Shaping a minibinder for arsenate-mycothiol transferase

How does a protein grip a surface that offers so few large side chains to hold? Our site, on arsenate-mycothiol transferase from Actinomycetota, is made largely of alanine, glycine and proline, with a few charged residues alongside. A binder has to work with methyl groups, proline rings and exposed backbone, while accommodating charges of both signs.

Here is the target sequence: MTHDDASDLGLAVPTVLFVCVSNAGKSQMAAALLRHLAREGQVDVEVHSAGTRPGPALNAGSAAAVAEVGADMSGGHPKAVDPGLLARADRVVVLGTSARLDPVPGMRAPGIEVWATDEPSTRGIDGPDRMRLIRDDIAARCRRLLDELARG

We start from this 84-residue minibinder: METWEKLKADAKMFEVLYAVASKGFDIHMERFKEALERAEREGALEELEIVAEEFIKHLEQAAGMFKDVKKLVERTLEFLKEER

Folding the sequences together gives this model.
């Protein structure tokens, strides 16, 4: 059943919310990568991102890294967590260990998942290679998430 | 090991990175100018401090980017010595 068919019948499309601190980098990357992978796999998902303390602008390295593989975060902007969205999302994923996200009453998701994403600078990897490794780590996690959503 | 493909991929990534960073600079600069005005007019000094600290962080990241581009160009010059 296609996305359009599910909407016509009133069937809910799975909703994923990615959260980090600034919503300038990792959560924007995850949202862009998941949308890209979902489109390629013809999987219907509603994807959002937010920050617990949003920054003013997108992270340039993050945007460049996802663009390299055909994903696009350039149309996004950092934004705060919407409690209504947090409540209705089917999956809520925090990227990294620094963001503190409190659950809200009535959350549809069974819990808040944490992705302890790679930080290659701790082993001396910087520049474009650092961003590529971070992107690839997040992309692999997004693929697993899509597989889970497709199985129901 | 350097290759033409690696050098070109890194250069393309920095081109995109610069385009996004330039948009970020415009945002930070406008926020900074507005915060300066409000601090003078309304005494909003804490807001100015926050905006300034965020702008400094952006500028430090931009400086790091230019250092990395310089490294790429230096790597390219070294690669040329091996190709001659």
């Amino acid at each position: 059943m296609t996305h359009d068919d599910a909407s016509d019948l009133g069937l809910a499309v799975p909703t994923v919310l990615f959260v980090c601190v600034s919503n300038a980098g990792k959560s924007q990357m995850a949202a862009a990568l998941l949308r890209h992978l979902a489109r390629e796999g013809q999987v219907d998902v509603e994807v959002h991102s937010a920050g617990t303390r949003p920054g003013p602008a997108l992270n340039a390295g993050s945007a460049a890294a996802v663009a390299e593989v055909g994903a696009d975060m350039s149309g996004g902007h950092p934004k705060a967590v919407d409690p209504g969205l947090l409540a209705r999302a089917d999956r809520v994923v925090v990227l990294g260990t620094s963001a503190r996200l409190d659950p809200v009453p009535g959350m549809r998701a069974p819990g808040i998942e944490v992705w302890a994403t790679d930080e290659p600078s701790t082993r001396g990897i910087d520049g474009p290679d650092r961003m590529r490794l971070i992107r690839d780590d997040i992309a692999a996690r997004c693929r697993r998430l899509l597989d889970e959503l497709a199985r129901g | 090991m350097e290759t033409w493909e690696k050098l070109k991929a890194d250069a393309k990534m920095f081109e995109v990175l610069y385009a996004v960073a330039s948009k970020g600079f415009d945002i930070h600069m406008e926020r900074f100018k507005e915060a300066l005005e409000r601090a003078e007019r309304e005494g909003a000094l804490e807001e100015l401090e926050i905006v300034a600290e965020e702008f400094i962080k952006h500028l430090e990241q931009a400086a790091g980017m230019f250092k990395d581009v310089k490294k790429l160009v230096e790597r390219t010059l070294e690669f040329l010595k091996e190709e001659r």

The binder lays its first helix across the site. Its Lys6 and Asp10 form salt bridges with the target's Asp129 and Arg132, respectively. Its Met13, Phe14, Val16, Leu17 and Val20 together cover the target's Pro128 and an alanine-rich helical stretch from Ala60 to Ala65. Farther along, its Ile27, His28 and Arg31 gather around the target's Pro56.

Every structure and effect we discuss is computed, by predicting the complex and assessing its interface, and none is measured. Each mutant is built on the running best and compared with it.

1. We begin with isoleucine in place of Glu54, on the binder's second helix, and the modelled interaction gets far weaker. The glutamate only grazes the target's Pro56, yet the mutant cannot be placed on the target with confidence. So faint a contact does not explain the loss. Perhaps the branched isoleucine sits poorly in this helix.

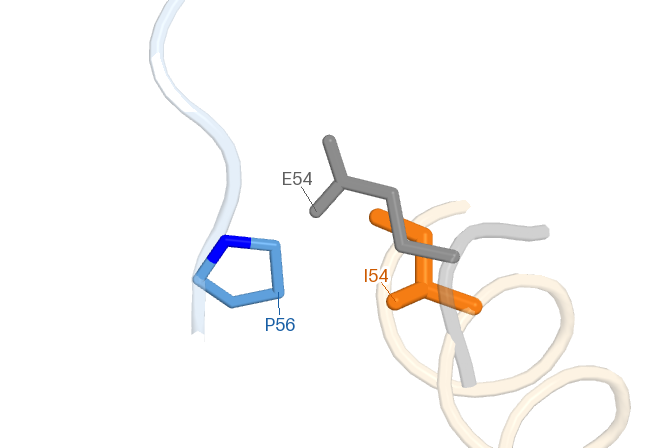
Isoleucine in place of Glu54 near the target's Pro56, with the old side chain in gray, the new one in orange and target residues in blue. In every panel, a dashed line is a polar contact in that particular model; the text counts only contacts that most of the models share.

2. Tyrosine in place of Val16 is predicted to impair binding severely. Valine, on the first helix, rests against the target's Ala64, and with tyrosine the prediction finds no reliable arrangement of the two proteins. A plausible reading is that the helices approach too closely here to admit an aromatic ring.

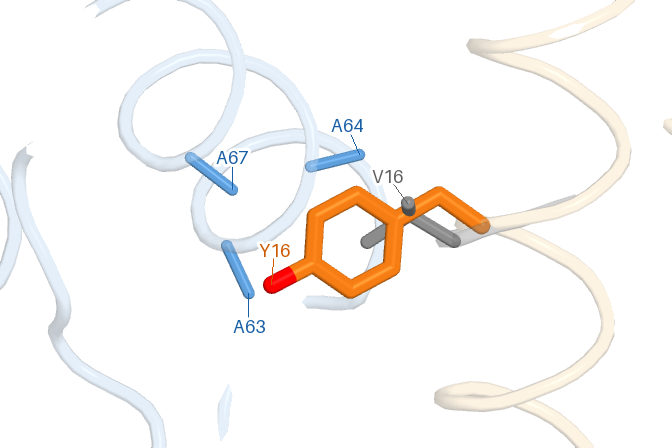
Tyrosine in place of Val16, with the target's Ala63, Ala64 and Ala67.

3. One turn along the helix, serine in place of Val20 is predicted to be strongly deleterious. Valine covers the target's Ala60 and Ala63, whereas the serine mutant has no well-defined docking position. The shorter side chain probably leaves too little nonpolar surface to meet those methyl groups.

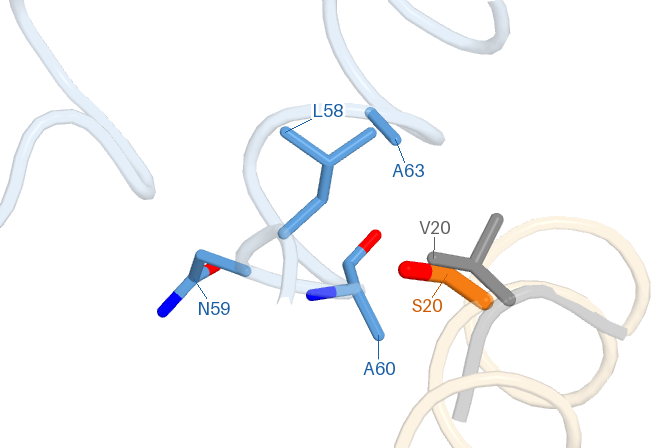
Serine in place of Val20, laid onto the earlier design's pose, with the target's Leu58, Asn59, Ala60 and Ala63.

4. With alanine in place of Val20, the mutant is expected to be a much weaker binder. Again we give up valine's packing against the target's Ala60 and Ala63, and again no convincing complex emerges. Since alanine is nonpolar, the two results point to lost bulk more than to serine's polarity.

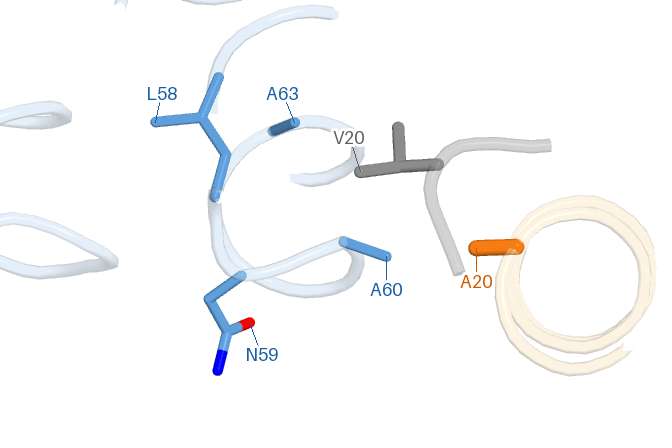
Alanine in place of Val20, with the target's Leu58, Asn59, Ala60 and Ala63.

5. Tyrosine in place of Val20 is predicted to improve binding. It keeps the contacts with the target's Ala60 and Ala63 and also reaches Ser74, in a neighbouring target loop. This position seems to reward a side chain long enough to span helix and loop. We carry Tyr20 forward in the running best.

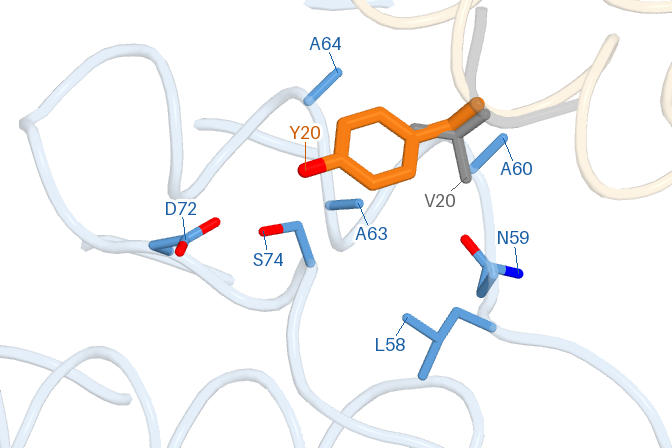
Tyrosine in place of Val20, with target residues including Leu58, Ala60, Ala63 and Ser74.

6. With tyrosine in place of Met13, the modelled interaction gets stronger. Methionine touches the target's Ala65, Glu68, Pro128 and Arg132. Tyrosine lies against Ala64, Ala65 and Pro128 and forms a hydrogen bond to the backbone of Gly61, while the binder's Asp10 loses its contact with Pro128. A broad, flat ring plausibly suits a surface with such small side chains. Tyr13 joins Tyr20 in the running best.

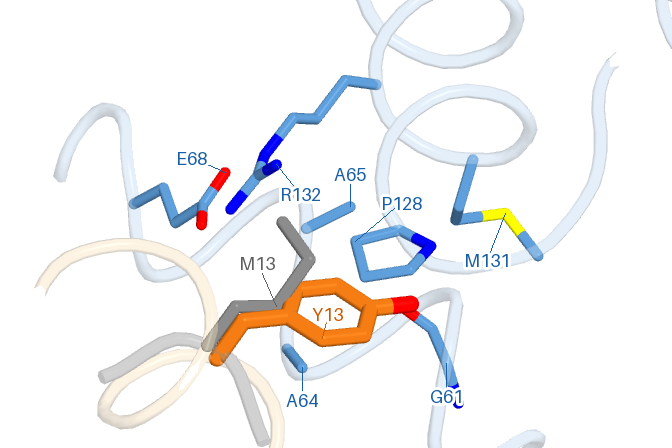
Tyrosine in place of Met13, with target residues including Gly61, Ala64, Ala65 and Pro128.

7. Alanine in place of Leu17 is predicted to be beneficial. Leucine contacts the target's Ala60 and Gly61. Alanine keeps only Ala60, and the binder's Tyr13, one turn away, now settles against Gly61. Leucine's forked end may have hindered that ring, so a residue can give up a contact while the interface as a whole gains. The running best now carries Tyr13, Ala17 and Tyr20.

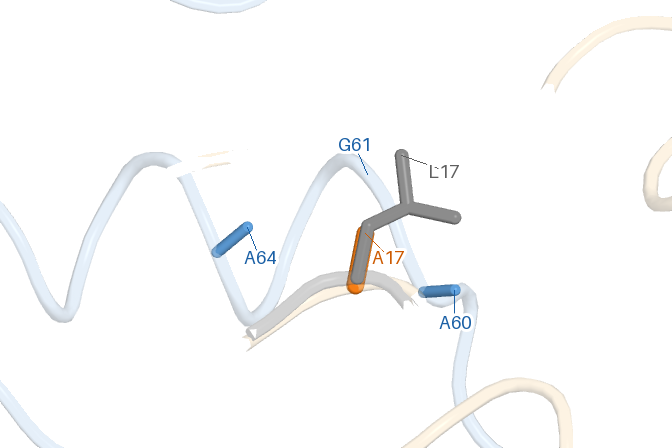
Alanine in place of Leu17, with the target's Ala60, Gly61 and Ala64.

8. Glutamate in place of Lys57, on the second helix, is predicted to be neutral. Neither side chain makes a lasting contact with the target, which probably explains why reversing the charge matters so little. A backbone hydrogen bond appears between the binder's Ala9 and the target's Arg132, without evident benefit. We keep Lys57.

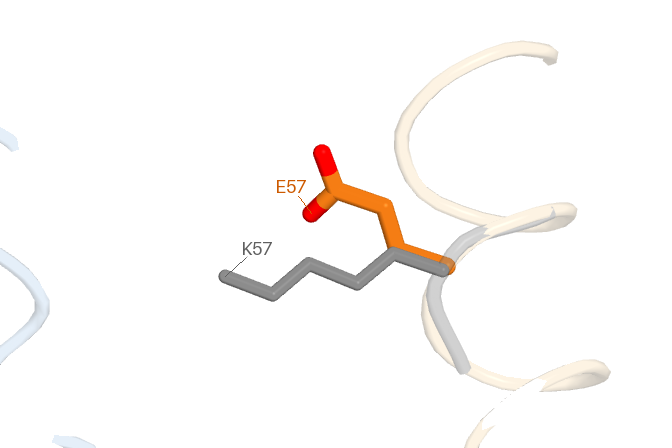
Glutamate in place of Lys57, with no target residue near enough to be drawn.

9. Leucine in place of Val16 gives what is expected to be a weaker binder. Both residues touch the target's Ala64, so the extra carbon finds no new partner. As with tyrosine here, we may be forcing extra bulk into a gap that valine already fills. Val16 stays.

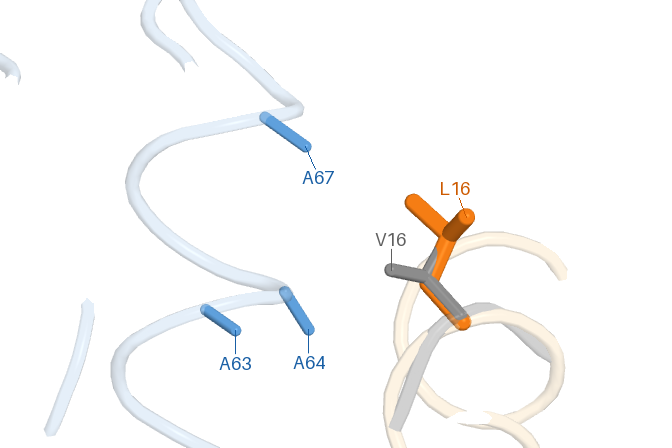
Leucine in place of Val16, with the target's Ala63, Ala64 and Ala67.

10. With glutamine in place of Ala17, the modelled interaction stays about the same. Glutamine retains the target's Ala60 and adds Gly61, the same pair that leucine touched. Size alone therefore seems an unlikely reason for leucine's disadvantage, and shape or flexibility may matter more. The running best keeps alanine.

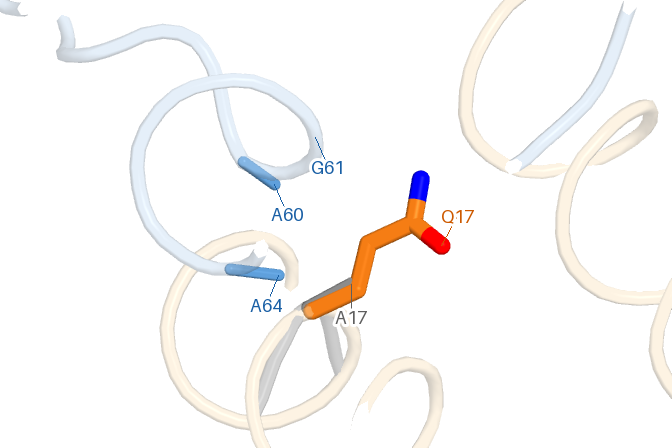
Glutamine in place of Ala17, with the target's Ala60, Gly61 and Ala64.

11. Methionine in place of Val16 is predicted to impair binding. It keeps the contact with the target's Ala64 and extends to Ala67, so touching more of the target is no guarantee of a better fit. Tyrosine, leucine and methionine all fall short of valine, which suggests that a compact residue lets the helices lie close. We retain valine.

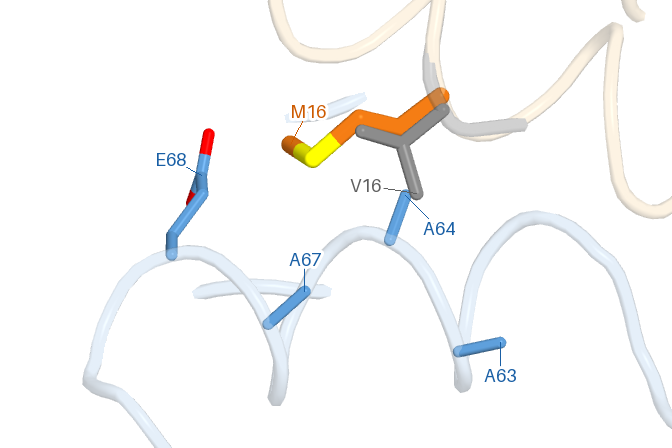
Methionine in place of Val16, with the target's Ala63, Ala64, Ala67 and Glu68.

12. Valine in place of His28, farther along the first helix, is predicted to be neutral. Either residue leans on the target's Pro56. Around that proline, the binder's Ile27 drops its contact and Glu54 gains one, so the packing appears to rearrange without net gain. His28 remains.

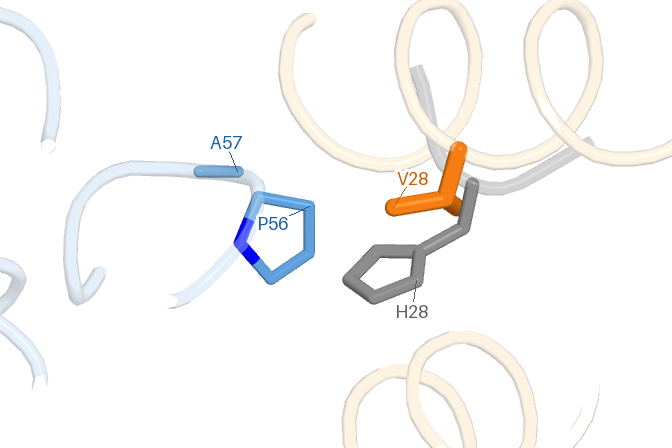
Valine in place of His28, with the target's Pro56 and Ala57.

13. With tryptophan in place of Asp10, the modelled interaction gets much weaker. Aspartate forms a salt bridge with the target's Arg132, despite lying near the like charge of Asp129. Tryptophan rests against Pro128 and Arg132 but cannot make that bridge. The binder's Lys6 also loses its bridge to Asp129, along with its unfavorable closeness to Arg132, and Tyr13 loses its packing against the target's Gly61. The bulky ring apparently costs more in charge pairing than it repays in contact, and we keep Asp10.

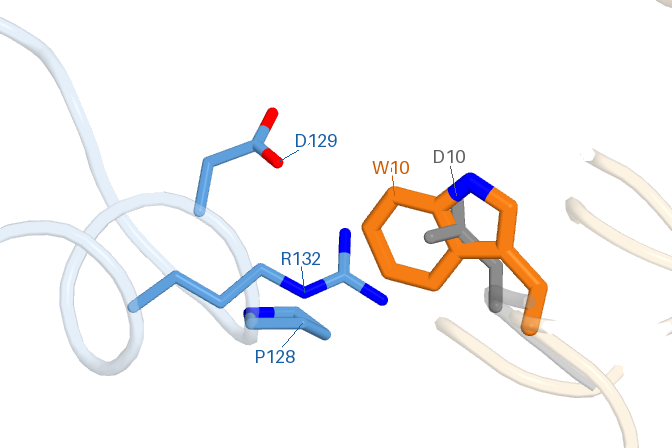
Tryptophan in place of Asp10, with the target's Pro128, Asp129 and Arg132.

14. Alanine in place of Glu54 is predicted to leave binding about unchanged. Glutamate brushes the target's Pro56, and alanine has no persistent contact at all. Glutamate thus looks dispensable, and the earlier loss may reflect something particular to isoleucine, although that mutation was made in the starting design. Glu54 stays in the running best.

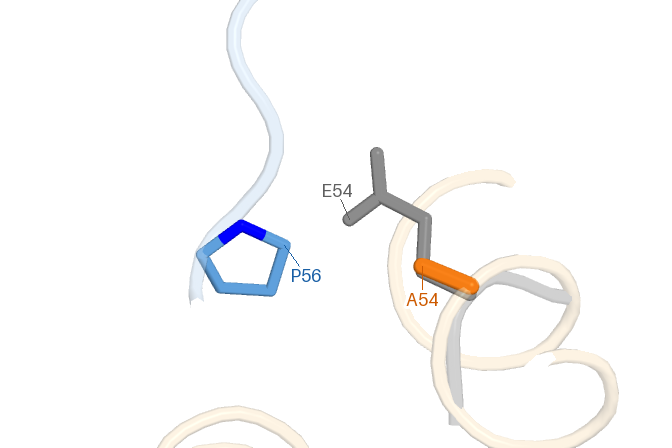
Alanine in place of Glu54, with the target's Pro56.

15. With lysine in place of Ala9, on the first helix, the mutant is expected to bind about as well as the running best. Alanine only skims the target's Glu68 and Arg132. Lysine lies along Arg132, which brings two positive charges together, so packing and repulsion may roughly cancel. We stay with alanine.

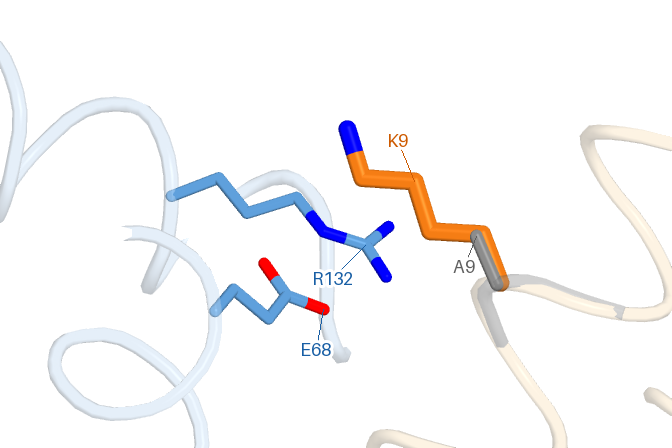
Lysine in place of Ala9, with the target's Glu68 and Arg132.

16. Leucine in place of Lys33, late in the first helix, is predicted to be neutral. Neither residue engages the target consistently, so the added nonpolar surface presumably has nothing there to meet. The backbone hydrogen bond between the binder's Ala9 and the target's Arg132 shows up here too, again without a clear gain. Lys33 is retained.

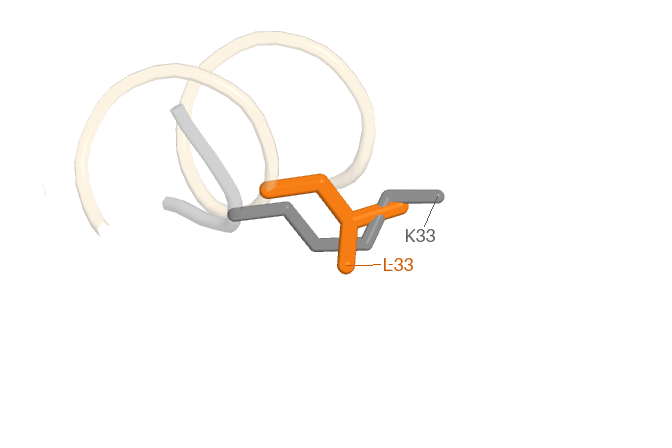
Leucine in place of Lys33, with no target residue close enough to be shown.

17. With phenylalanine in place of Tyr13, the modelled interaction is essentially unchanged. The ring still covers the target's Gly61, Ala64, Ala65 and Pro128, trades Glu68 for Met131, and loses the hydrogen bond to Gly61. This suggests that aromatic packing supplies most of the advantage over methionine, though the new contact may offset the missing bond. We keep tyrosine.

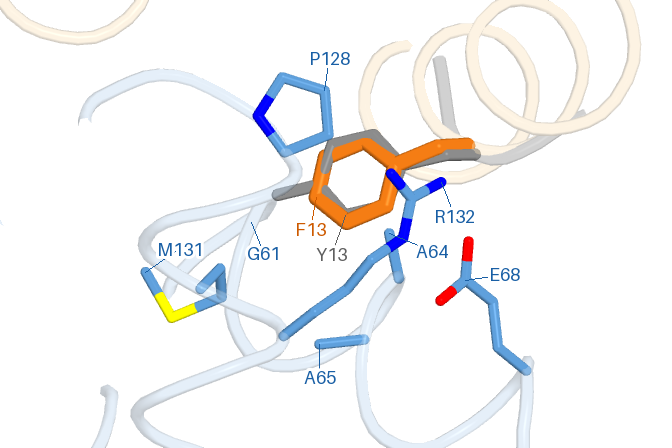
Phenylalanine in place of Tyr13, with target residues including Gly61, Ala64, Ala65, Glu68, Pro128 and Met131.

18. Arginine in place of Asp10 is predicted to be deleterious. The charge partners swap: arginine pairs with the target's Asp129 and touches Pro128, but sits near the positive Arg132, which aspartate had bridged. As with tryptophan, the binder's Lys6 disengages from the target's Asp129 and Arg132, and Tyr13 no longer packs against Gly61. The new salt bridge seems a poor substitute for the original arrangement, so Asp10 stays.

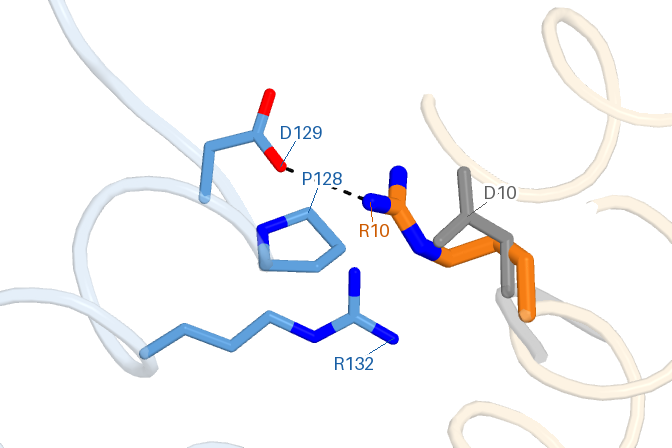
Arginine in place of Asp10, with the target's Pro128, Asp129 and Arg132.

The best design overall is therefore mutant 7, with tyrosine in place of Met13, alanine in place of Leu17 and tyrosine in place of Val20. Its interface is predicted with confidence, and it is expected to be a far stronger binder than the starting design.

Its sequence is: METWEKLKADAKYFEVAYAYASKGFDIHMERFKEALERAEREGALEELEIVAEEFIKHLEQAAGMFKDVKKLVERTLEFLKEER

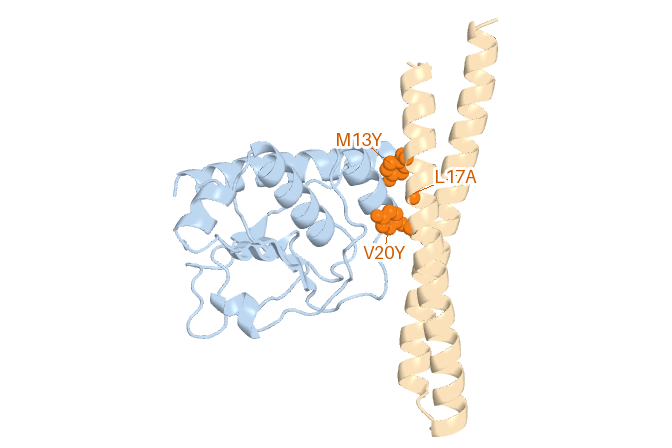
The whole final complex, with the target in pale blue, the binder in pale orange and the side chains that differ from the start as orange spheres.

So what does this target want from a binder? The predictions favor a helix that presents aromatic rings at positions 13 and 20. At 13, tyrosine or phenylalanine spreads over the target's Gly61, Ala64, Ala65 and Pro128. At 20, tyrosine in the final model contacts the target's Leu58, Ala60, Ala63 and Ser74, and forms a hydrogen bond to the Ser74 backbone. Between the rings, the predictions favor compact valine at 16, and alanine or glutamine over leucine at 17.

At one end of the site, they favor complementary charges, with the binder's Lys6 and Asp10 facing the target's Asp129 and Arg132. The binder's Phe14 adds packing against the target's Pro128, and positions 27, 28 and 31 surround Pro56, though of these only 28 was varied, and it accepts valine. The changes to avoid, on these predictions, are shrinking position 20, enlarging position 16, exchanging Asp10 for a bulky or positive residue, and putting isoleucine at 54. Mutations that do not reach the target, as at 33 and 57, offer no predicted gain.